# Reshaping a nanobody against a Methanothrix plasmid stabilization protein

The starting design is a 122-residue nanobody directed at a plasmid stabilization system protein from Methanothrix. Structures and binding effects here are model predictions, and experiments could show something different.

Target sequence: MTYTLIILPRAQKYLDELGEDDIKKIGSGIEELKKNPYRSRPLVDIKKLRGFRSPPMYRLRVGRHRLRYFGIGCGIISLRRPKERYT

Starting nanobody: EVQLQASGGGLVQAGGSLRLSCAASGSTYRINYMAWYRQSPGKERELVAKSRGETRTYADSVKGRFTISNDAAKNTVDLQMNSLKPEDTAVYYCNAFAYRVTSESFRTADVWGQGTQVTVSS

Predicted structure:
Amino acid sequence: MTYTLIILPRAQKYLDELGEDDIKKIGSGIEELKKNPYRSRPLVDIKKLRGFRSPPMYRLRVGRHRLRYFGIGCGIISLRRPKERYT
Amino acid sequence: EVQLQASGGGLVQAGGSLRLSCAASGSTYRINYMAWYRQSPGKERELVAKSRGETRTYADSVKGRFTISNDAAKNTVDLQMNSLKPEDTAVYYCNAFAYRVTSESFRTADVWGQGTQVTVSS
Repeated sequence: MTYTLIILPRAQKYLDELGEDDIKKIGSGIEELKKNPYRSRPLVDIKKLRGFRSPPMYRLRVGRHRLRYFGIGCGIISLRRPKERYT
Repeated sequence: EVQLQASGGGLVQAGGSLRLSCAASGSTYRINYMAWYRQSPGKERELVAKSRGETRTYADSVKGRFTISNDAAKNTVDLQMNSLKPEDTAVYYCNAFAYRVTSESFRTADVWGQGTQVTVSS
């Protein structure tokens, strides 16, 4: 099963400000989401977020970045602006 | 794909000024940063200035003399070089890092333009 990638404008603007190493790591993580956006596995740190049901929301962790997304059936991944930890 | 074209080099007297320009073309990629590097004979290529979003970074040797600026309407990044010194003599290269997201893939590109010679005479 293959999932379609949709990145929202706020997440695009966030990516525009990141360093190249972070962008490469986030890109690799997103490519892994297309294989299975639900199951956490080595190097693919996924968590289902509490309090979201229609639709459920998930978070992919990539270093200090957290990408929030939800699946709408099979084939759609919508990304939200990643949460960034303040130092 | 992203292609970069650099221009504006030449010969100038010490204390003079030059403006380099780098134009990006032909791509659905989003530019993350654009940068200028330089390479003098017998030395390794070094970063001169980088522009990412609103952040500007300069090598210590050029701070206060060089200014990097973007023109989104022309899709260019320029390097204004003032108070030039003979040690600024080098081939200058523009560089960009870009990414593209489609429904099918997330891709990145690290792209280099042709060099342009800057020569500063005493």

Residues are numbered sequentially along each chain, without an antibody scheme. The binder's CDR1 and CDR2 loops face an acidic stretch of the target, from Asp16 to Glu20. CDR3 lies across the target's Leu15 and Ile23 and reaches a strand at its Leu5 and Ile7. Each candidate carries swaps in the binder and is compared with the incumbent, the best design so far.

## 1. Positions 52 and 99

Histidine in place of Arg52, with glutamate in place of Tyr99, is predicted to reduce affinity sharply. In the incumbent, Arg52 hydrogen-bonds to the backbone of target Leu18, while Tyr99 rests against target Leu15 and Ile23 and bonds to Asp16. The candidate cannot be placed reliably, perhaps because glutamate brings a negative charge beside that aspartate.

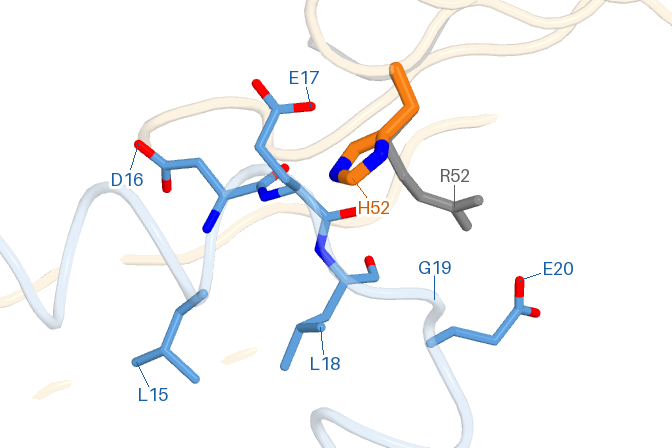
Histidine in place of Arg52, overlaid on the earlier pose near target Leu15 to Glu20, with the old side chain gray, the new one orange and target residues blue. These views use one predicted model apiece and draw its polar contacts as dashes; the text follows the consensus of the predictions, so the two can differ.

## 2. Positions 54 and 108

Computationally, the binder carrying aspartate in place of Glu54 and valine in place of Thr108 binds comparably to the incumbent. Glu54 only grazes target Glu17, and the shorter aspartate loses that touch. Valine settles against target Lys24, which threonine merely brushes. Both positions seem peripheral, and the incumbent stays.

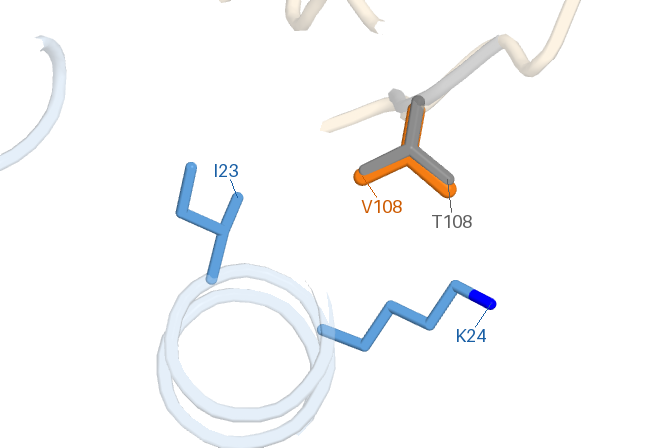
Valine in place of Thr108, with target Ile23 and Lys24.

## 3. Positions 33 and 99

Flag on lysine in place of Tyr33 and asparagine in place of Tyr99: a large predicted affinity loss. Tyr33 leans on target Glu20, which might suit a lysine, yet no dependable pose emerges. Asparagine can hydrogen-bond but is probably too small to cover target Leu15 and Ile23 as Tyr99 does.

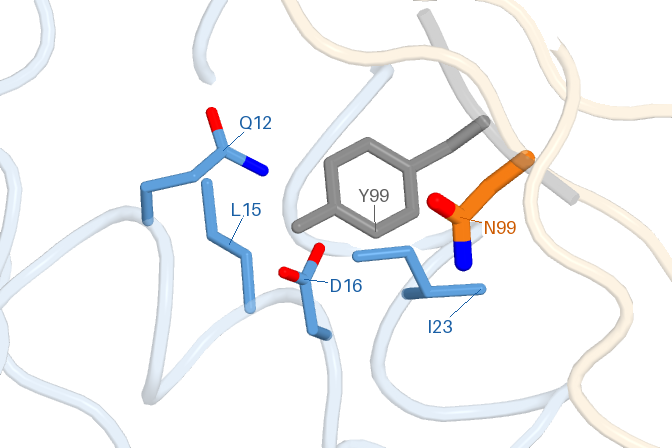
Asparagine in place of Tyr99, with target Gln12, Leu15, Asp16 and Ile23.

## 4. Positions 99 and 104

Leucine in place of Tyr99, with phenylalanine in place of Glu104, appears in the model to impair binding severely. The placement becomes uncertain. Glu104 holds target Lys34 through its backbone, a bond phenylalanine could in principle keep. Leucine preserves hydrophobic character at 99 but lacks tyrosine's reach and hydroxyl, which may be the greater cost.

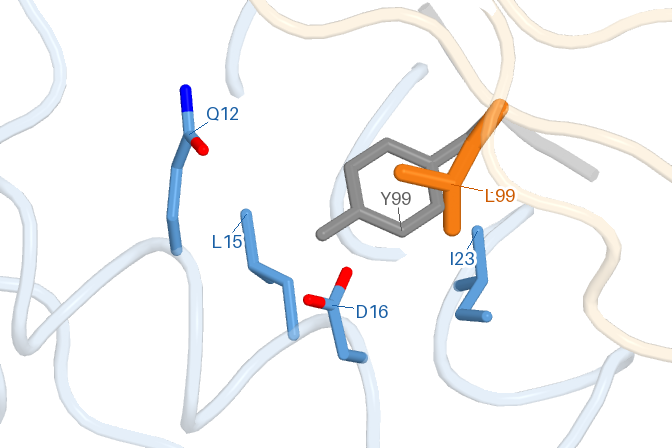
Leucine in place of Tyr99, with target Gln12, Leu15, Asp16 and Ile23.

## 5. Positions 32 and 103

Substituting aspartate in place of Asn32 and glutamate in place of Ser103 is expected to weaken binding greatly. Asn32 hydrogen-bonds to the backbone of target Leu15, Asp16 and Leu18, and Ser103 pairs backbone to backbone with target Leu5. Aspartate cannot donate hydrogen bonds as the amide does, a plausible reason that no convincing pose remains.

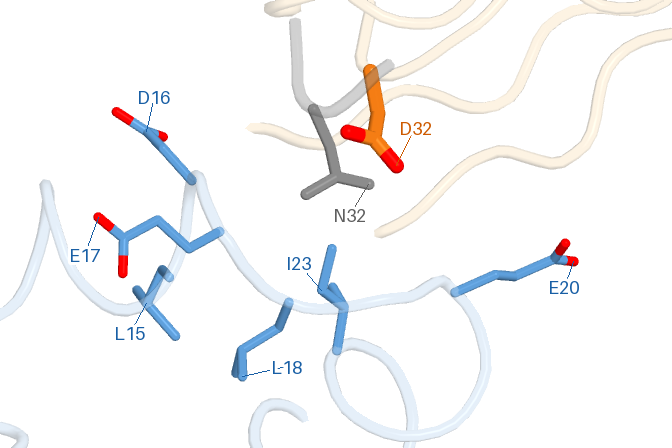
Aspartate in place of Asn32, with target Leu15 to Leu18, Glu20 and Ile23.

## 6. Positions 32 and 103

With tyrosine in place of Asn32 and aspartate in place of Ser103, the binder's computed binding is far less favorable than the incumbent's. Again the pose is unreliable. A bulky ring may not fit where asparagine nestles against the target backbone, though an acid at 103 could explain both this result and the previous one.

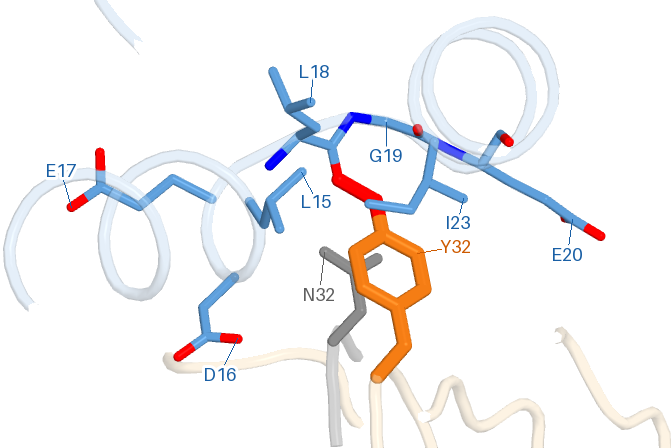
Tyrosine in place of Asn32, with target Leu15 to Glu20 and Ile23.

## 7. Positions 97 and 101

Flag on valine in place of Phe97 and alanine in place of Val101: probably no change in predicted affinity. Val97 still meets target Glu20 and Lys24 but loses Ile23, and Ala101 only skims target Ile7. The binder's Thr108 picks up Ile23 and its Phe106 reaches target Leu5, which may compensate. The incumbent is kept.

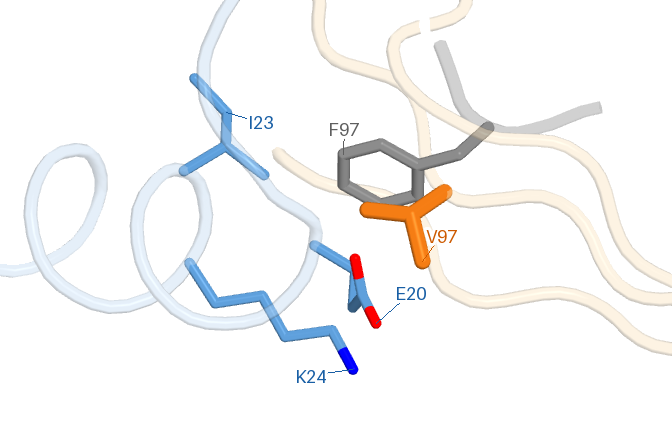
Valine in place of Phe97, with target Glu20, Ile23 and Lys24.

## 8. Positions 30 and 108

Tyrosine in place of Arg30, with lysine in place of Thr108, appears to damage modelled binding badly. Arg30 forms a salt bridge with target Asp16 that tyrosine cannot reproduce, and lysine at 108 would bring a like charge near target Lys24. Either could explain why the candidate finds no settled position.

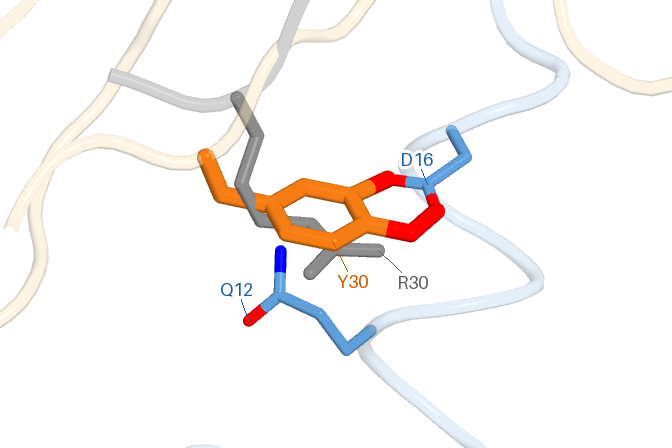
Tyrosine in place of Arg30, with target Gln12 and Asp16.

## 9. Positions 33 and 54

The substitution of glutamine in place of Tyr33 and lysine in place of Glu54 enhances predicted affinity, and this candidate becomes the incumbent. Gln33 touches target Glu20 only lightly, and Lys54 has no lasting partner. Tyr99 gains a hydrogen bond to target Gln12, while Arg52 loses its bond to target Leu18. These contacts hardly explain the gain, though reversing the charge at 54 may suit the acidic surface nearby.

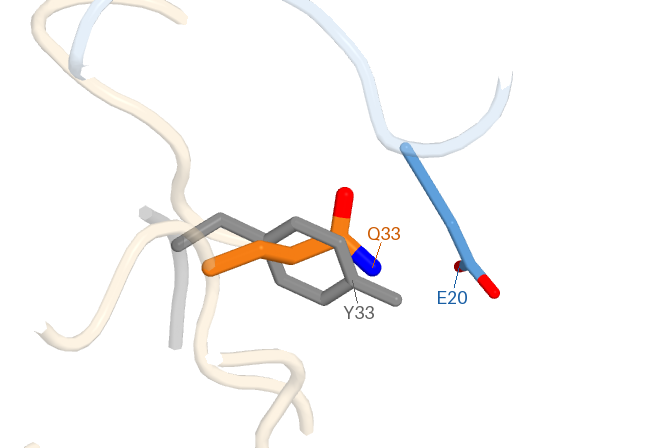
Glutamine in place of Tyr33, with target Glu20.

## 10. Positions 52 and 103

Computationally, a binder with histidine in place of Arg52 and threonine in place of Ser103 binds about as well as the incumbent, which stays. Arg52 now lies against target Leu18 and Gly19, whereas histidine hydrogen-bonds to the Leu18 backbone. Threonine keeps the pairing with target Leu5 and adds contact with Thr4. Histidine's tolerance here points toward Glu99 as the first candidate's problem.

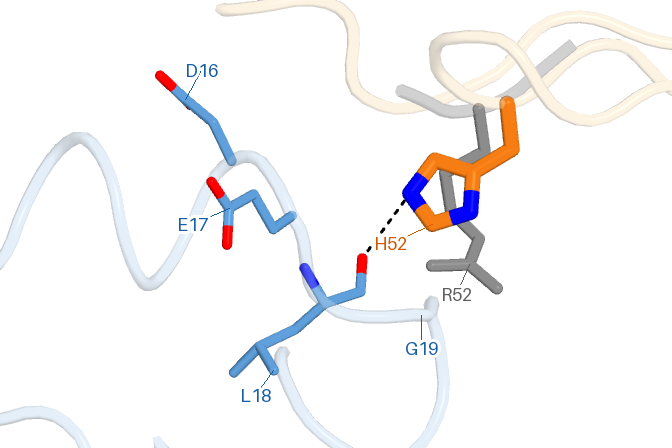
Histidine in place of Arg52, with target Asp16 to Gly19.

## 11. Positions 97 and 105

Flag on tryptophan in place of Phe97 and glycine in place of Ser105: a predicted affinity gain, carried forward into a new incumbent. Tryptophan keeps phenylalanine's contacts with target Glu20, Ile23 and Lys24, and its ring NH can supply the new hydrogen bond to Glu20. Glycine, like serine, stays at the fringe near target Glu31 and Lys34.

Gln33 now also bonds to target Glu20, and the binder's Asp110 no longer sits close to that like charge, though Ser103 loses its pairing with target Leu5. Better complementarity around Glu20 is a plausible cause, but the swaps are not tested separately.

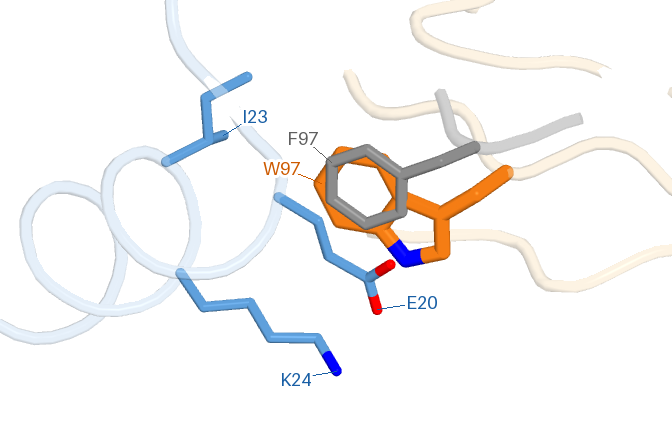
Tryptophan in place of Phe97, with target Glu20, Ile23 and Lys24.

## 12. Positions 99 and 101

Glycine in place of Tyr99, with tryptophan in place of Val101, appears to undermine predicted binding drastically. No trustworthy pose results. Glycine removes the ring covering target Leu15 and Ile23, while tryptophan may crowd the space that valine fills against target Ile7 and Ile30.

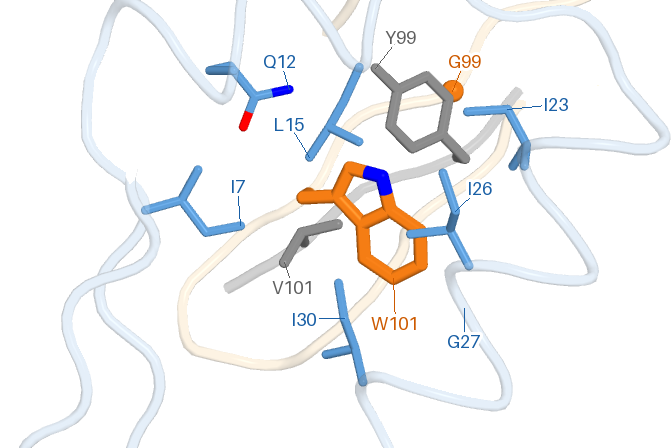
Glycine in place of Tyr99 and tryptophan in place of Val101, with target residues including Ile7, Leu15, Ile23 and Ile30.

## 13. Positions 97 and 105

Introducing tyrosine in place of Trp97 and arginine in place of Gly105 is predicted to reduce affinity steeply. The pose becomes uncertain, so Trp97's bond to target Glu20 cannot be assumed to survive. Since phenylalanine and valine are tolerated at 97 in earlier designs, suspicion also falls on the bulky arginine near target Lys34.

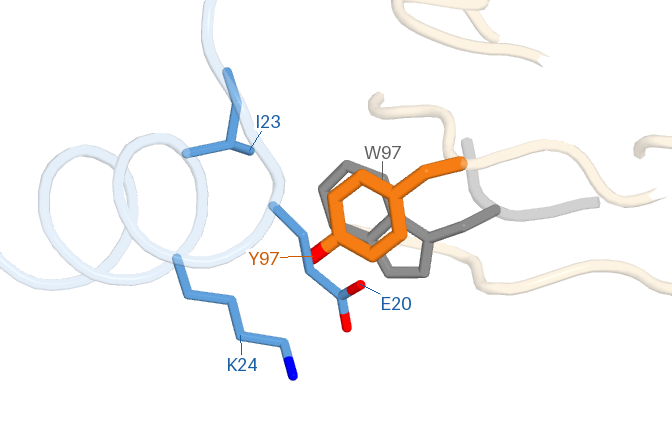
Tyrosine in place of Trp97, with target Glu20, Ile23 and Lys24.

## 14. Positions 53 and 102

Computationally, the binder carrying lysine in place of Gly53 and phenylalanine in place of Thr102 binds more favorably than the incumbent and replaces it. Glycine makes no stable contact, whereas lysine lies along target Glu17 and forms a salt bridge with it. Phe102, like threonine, only brushes target Leu5, but neighboring Ser103 regains its backbone pairing there. Either change could contribute.

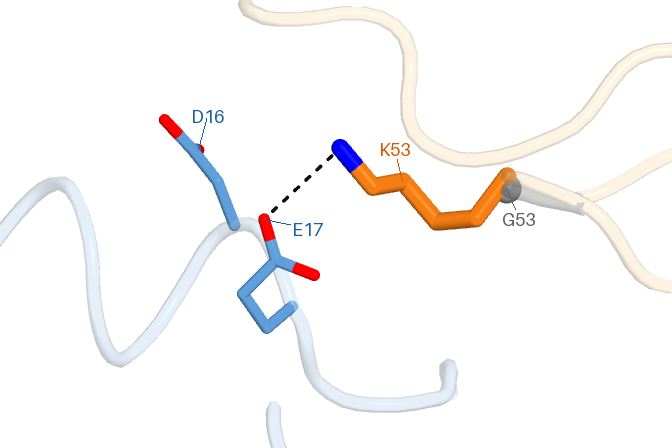
Lysine in place of Gly53, with target Asp16 and Glu17.

## 15. Positions 52 and 99

Flag on lysine in place of Arg52 and aspartate in place of Tyr99: a major loss of predicted affinity. The model cannot dock this candidate with confidence. Lysine keeps the charge of Arg52, though perhaps not its bonds to the backbone of target Glu17 and Leu18. Aspartate looks more disruptive, trading a ring for an acid beside target Asp16.

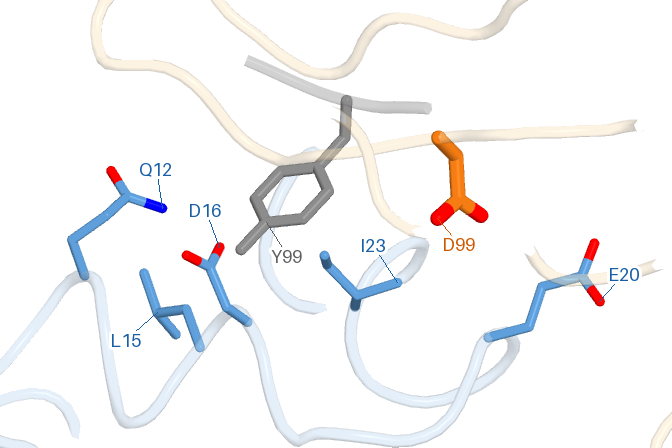
Aspartate in place of Tyr99, with target Gln12, Leu15, Asp16, Glu20 and Ile23.

## 16. Positions 99 and 106

Lysine in place of Tyr99, with isoleucine in place of Phe106, appears to impair computed binding heavily. The binder shifts. Lys99 bonds to the backbone of target Asp16 and Leu18 but gives up Gln12 and Leu15. Phe106 spans target Ile23, Lys24, Gly27 and Glu31, of which isoleucine retains only Ile23, and Arg30 loses its salt bridge to target Asp16. The rings may hold the binder in register.

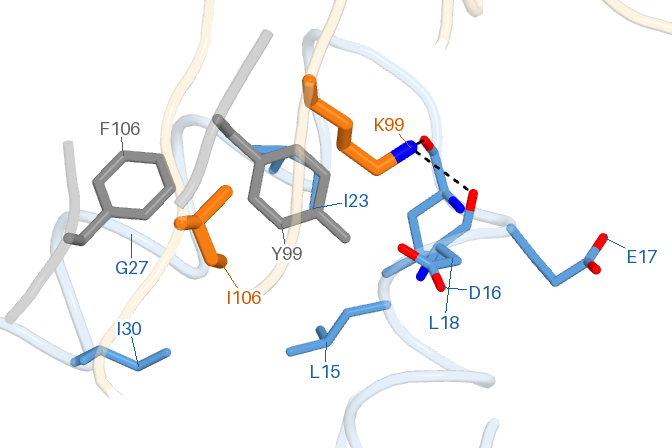
Lysine in place of Tyr99 and isoleucine in place of Phe106, with target Leu15 to Leu18, Ile23, Gly27 and Ile30.

## 17. Positions 30 and 99

The substitution of asparagine in place of Arg30 and leucine in place of Tyr99 greatly reduces expected affinity. Both original side chains engage target Gln12 and Asp16. Asparagine lacks the charge and leucine the hydroxyl, which may be why no reliable pose is found.

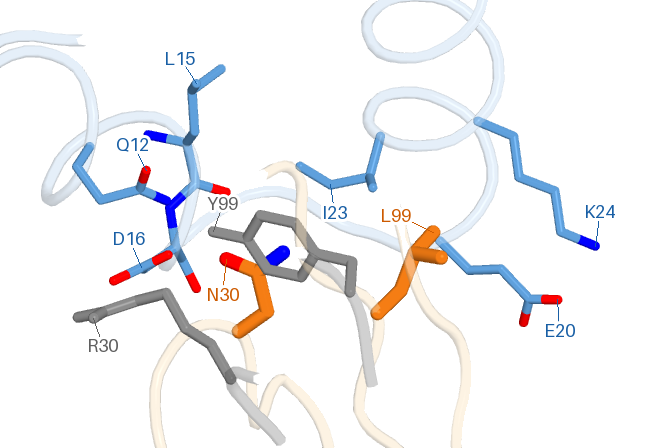
Asparagine in place of Arg30 and leucine in place of Tyr99, with target residues including Gln12, Leu15, Asp16 and Ile23.

## 18. Positions 30 and 97

Computationally, the binder carrying tyrosine in place of Arg30 and arginine in place of Trp97 binds much less favorably than the incumbent. Its placement is doubtful. Tyrosine forfeits the salt bridge to target Asp16. Arginine might pair with target Glu20, but it would also put a charge beside hydrophobic Ile23 and positive Lys24.

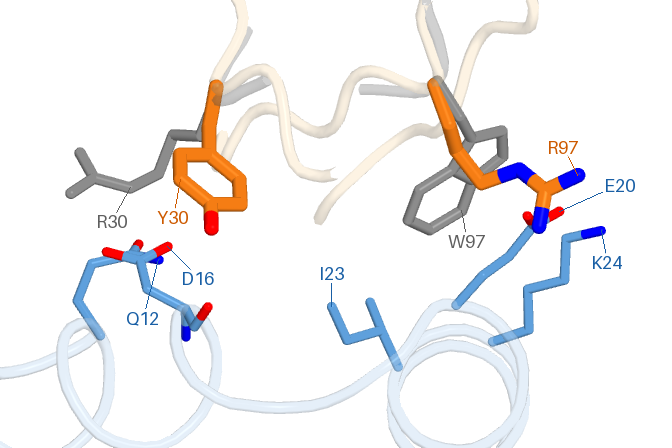
Tyrosine in place of Arg30 and arginine in place of Trp97, overlaid on the earlier pose with target Gln12, Asp16, Glu20, Ile23 and Lys24.

## The resulting design

Candidate 14 is the best overall, with a confidently modelled interface and predicted binding far better than the start's. It carries Gln33, Lys53, Lys54, Trp97, Phe102 and Gly105.

Final nanobody: EVQLQASGGGLVQAGGSLRLSCAASGSTYRINQMAWYRQSPGKERELVAKSRKKTRTYADSVKGRFTISNDAAKNTVDLQMNSLKPEDTAVYYCNAWAYRVFSEGFRTADVWGQGTQVTVSS

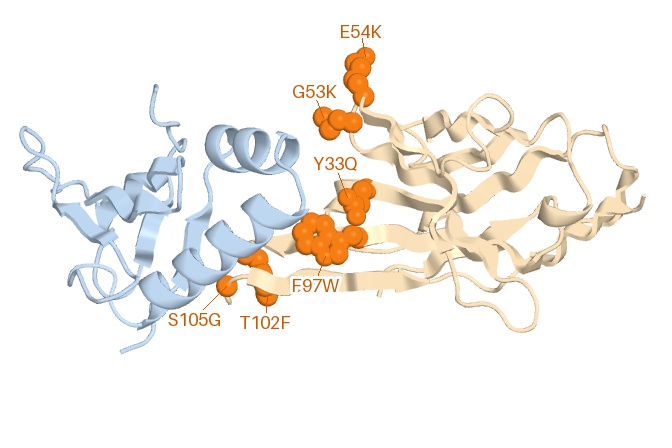
The final complex, with the target pale blue, the binder pale orange and side chains that differ from the start as orange spheres.

## What the target wants

The predictions favor positive charges and hydrogen-bond donors facing the target's acidic stretch: binder Arg30 at Asp16, Lys53 at Glu17, and Gln33 and Trp97 at Glu20. The target backbone at Leu18 suits the small amide of Asn32, with arginine or histidine at binder position 52.

Over target Leu15, Ile23 and Gly27, they favor the binder's aromatic Tyr99 and Phe106. Toward the target strand, compact side chains are tolerated: valine or alanine at 101, and serine or threonine at 103.

Because swaps always come in pairs, individual credit and blame remain inferences. Still, every candidate that replaces Tyr99, Arg30 or Asn32 fares far worse in the predictions, so those residues are best preserved. The results also argue against acids at 99 or 103, tryptophan at 101, and positive charges at 97, 105 or 108, near the target's lysines.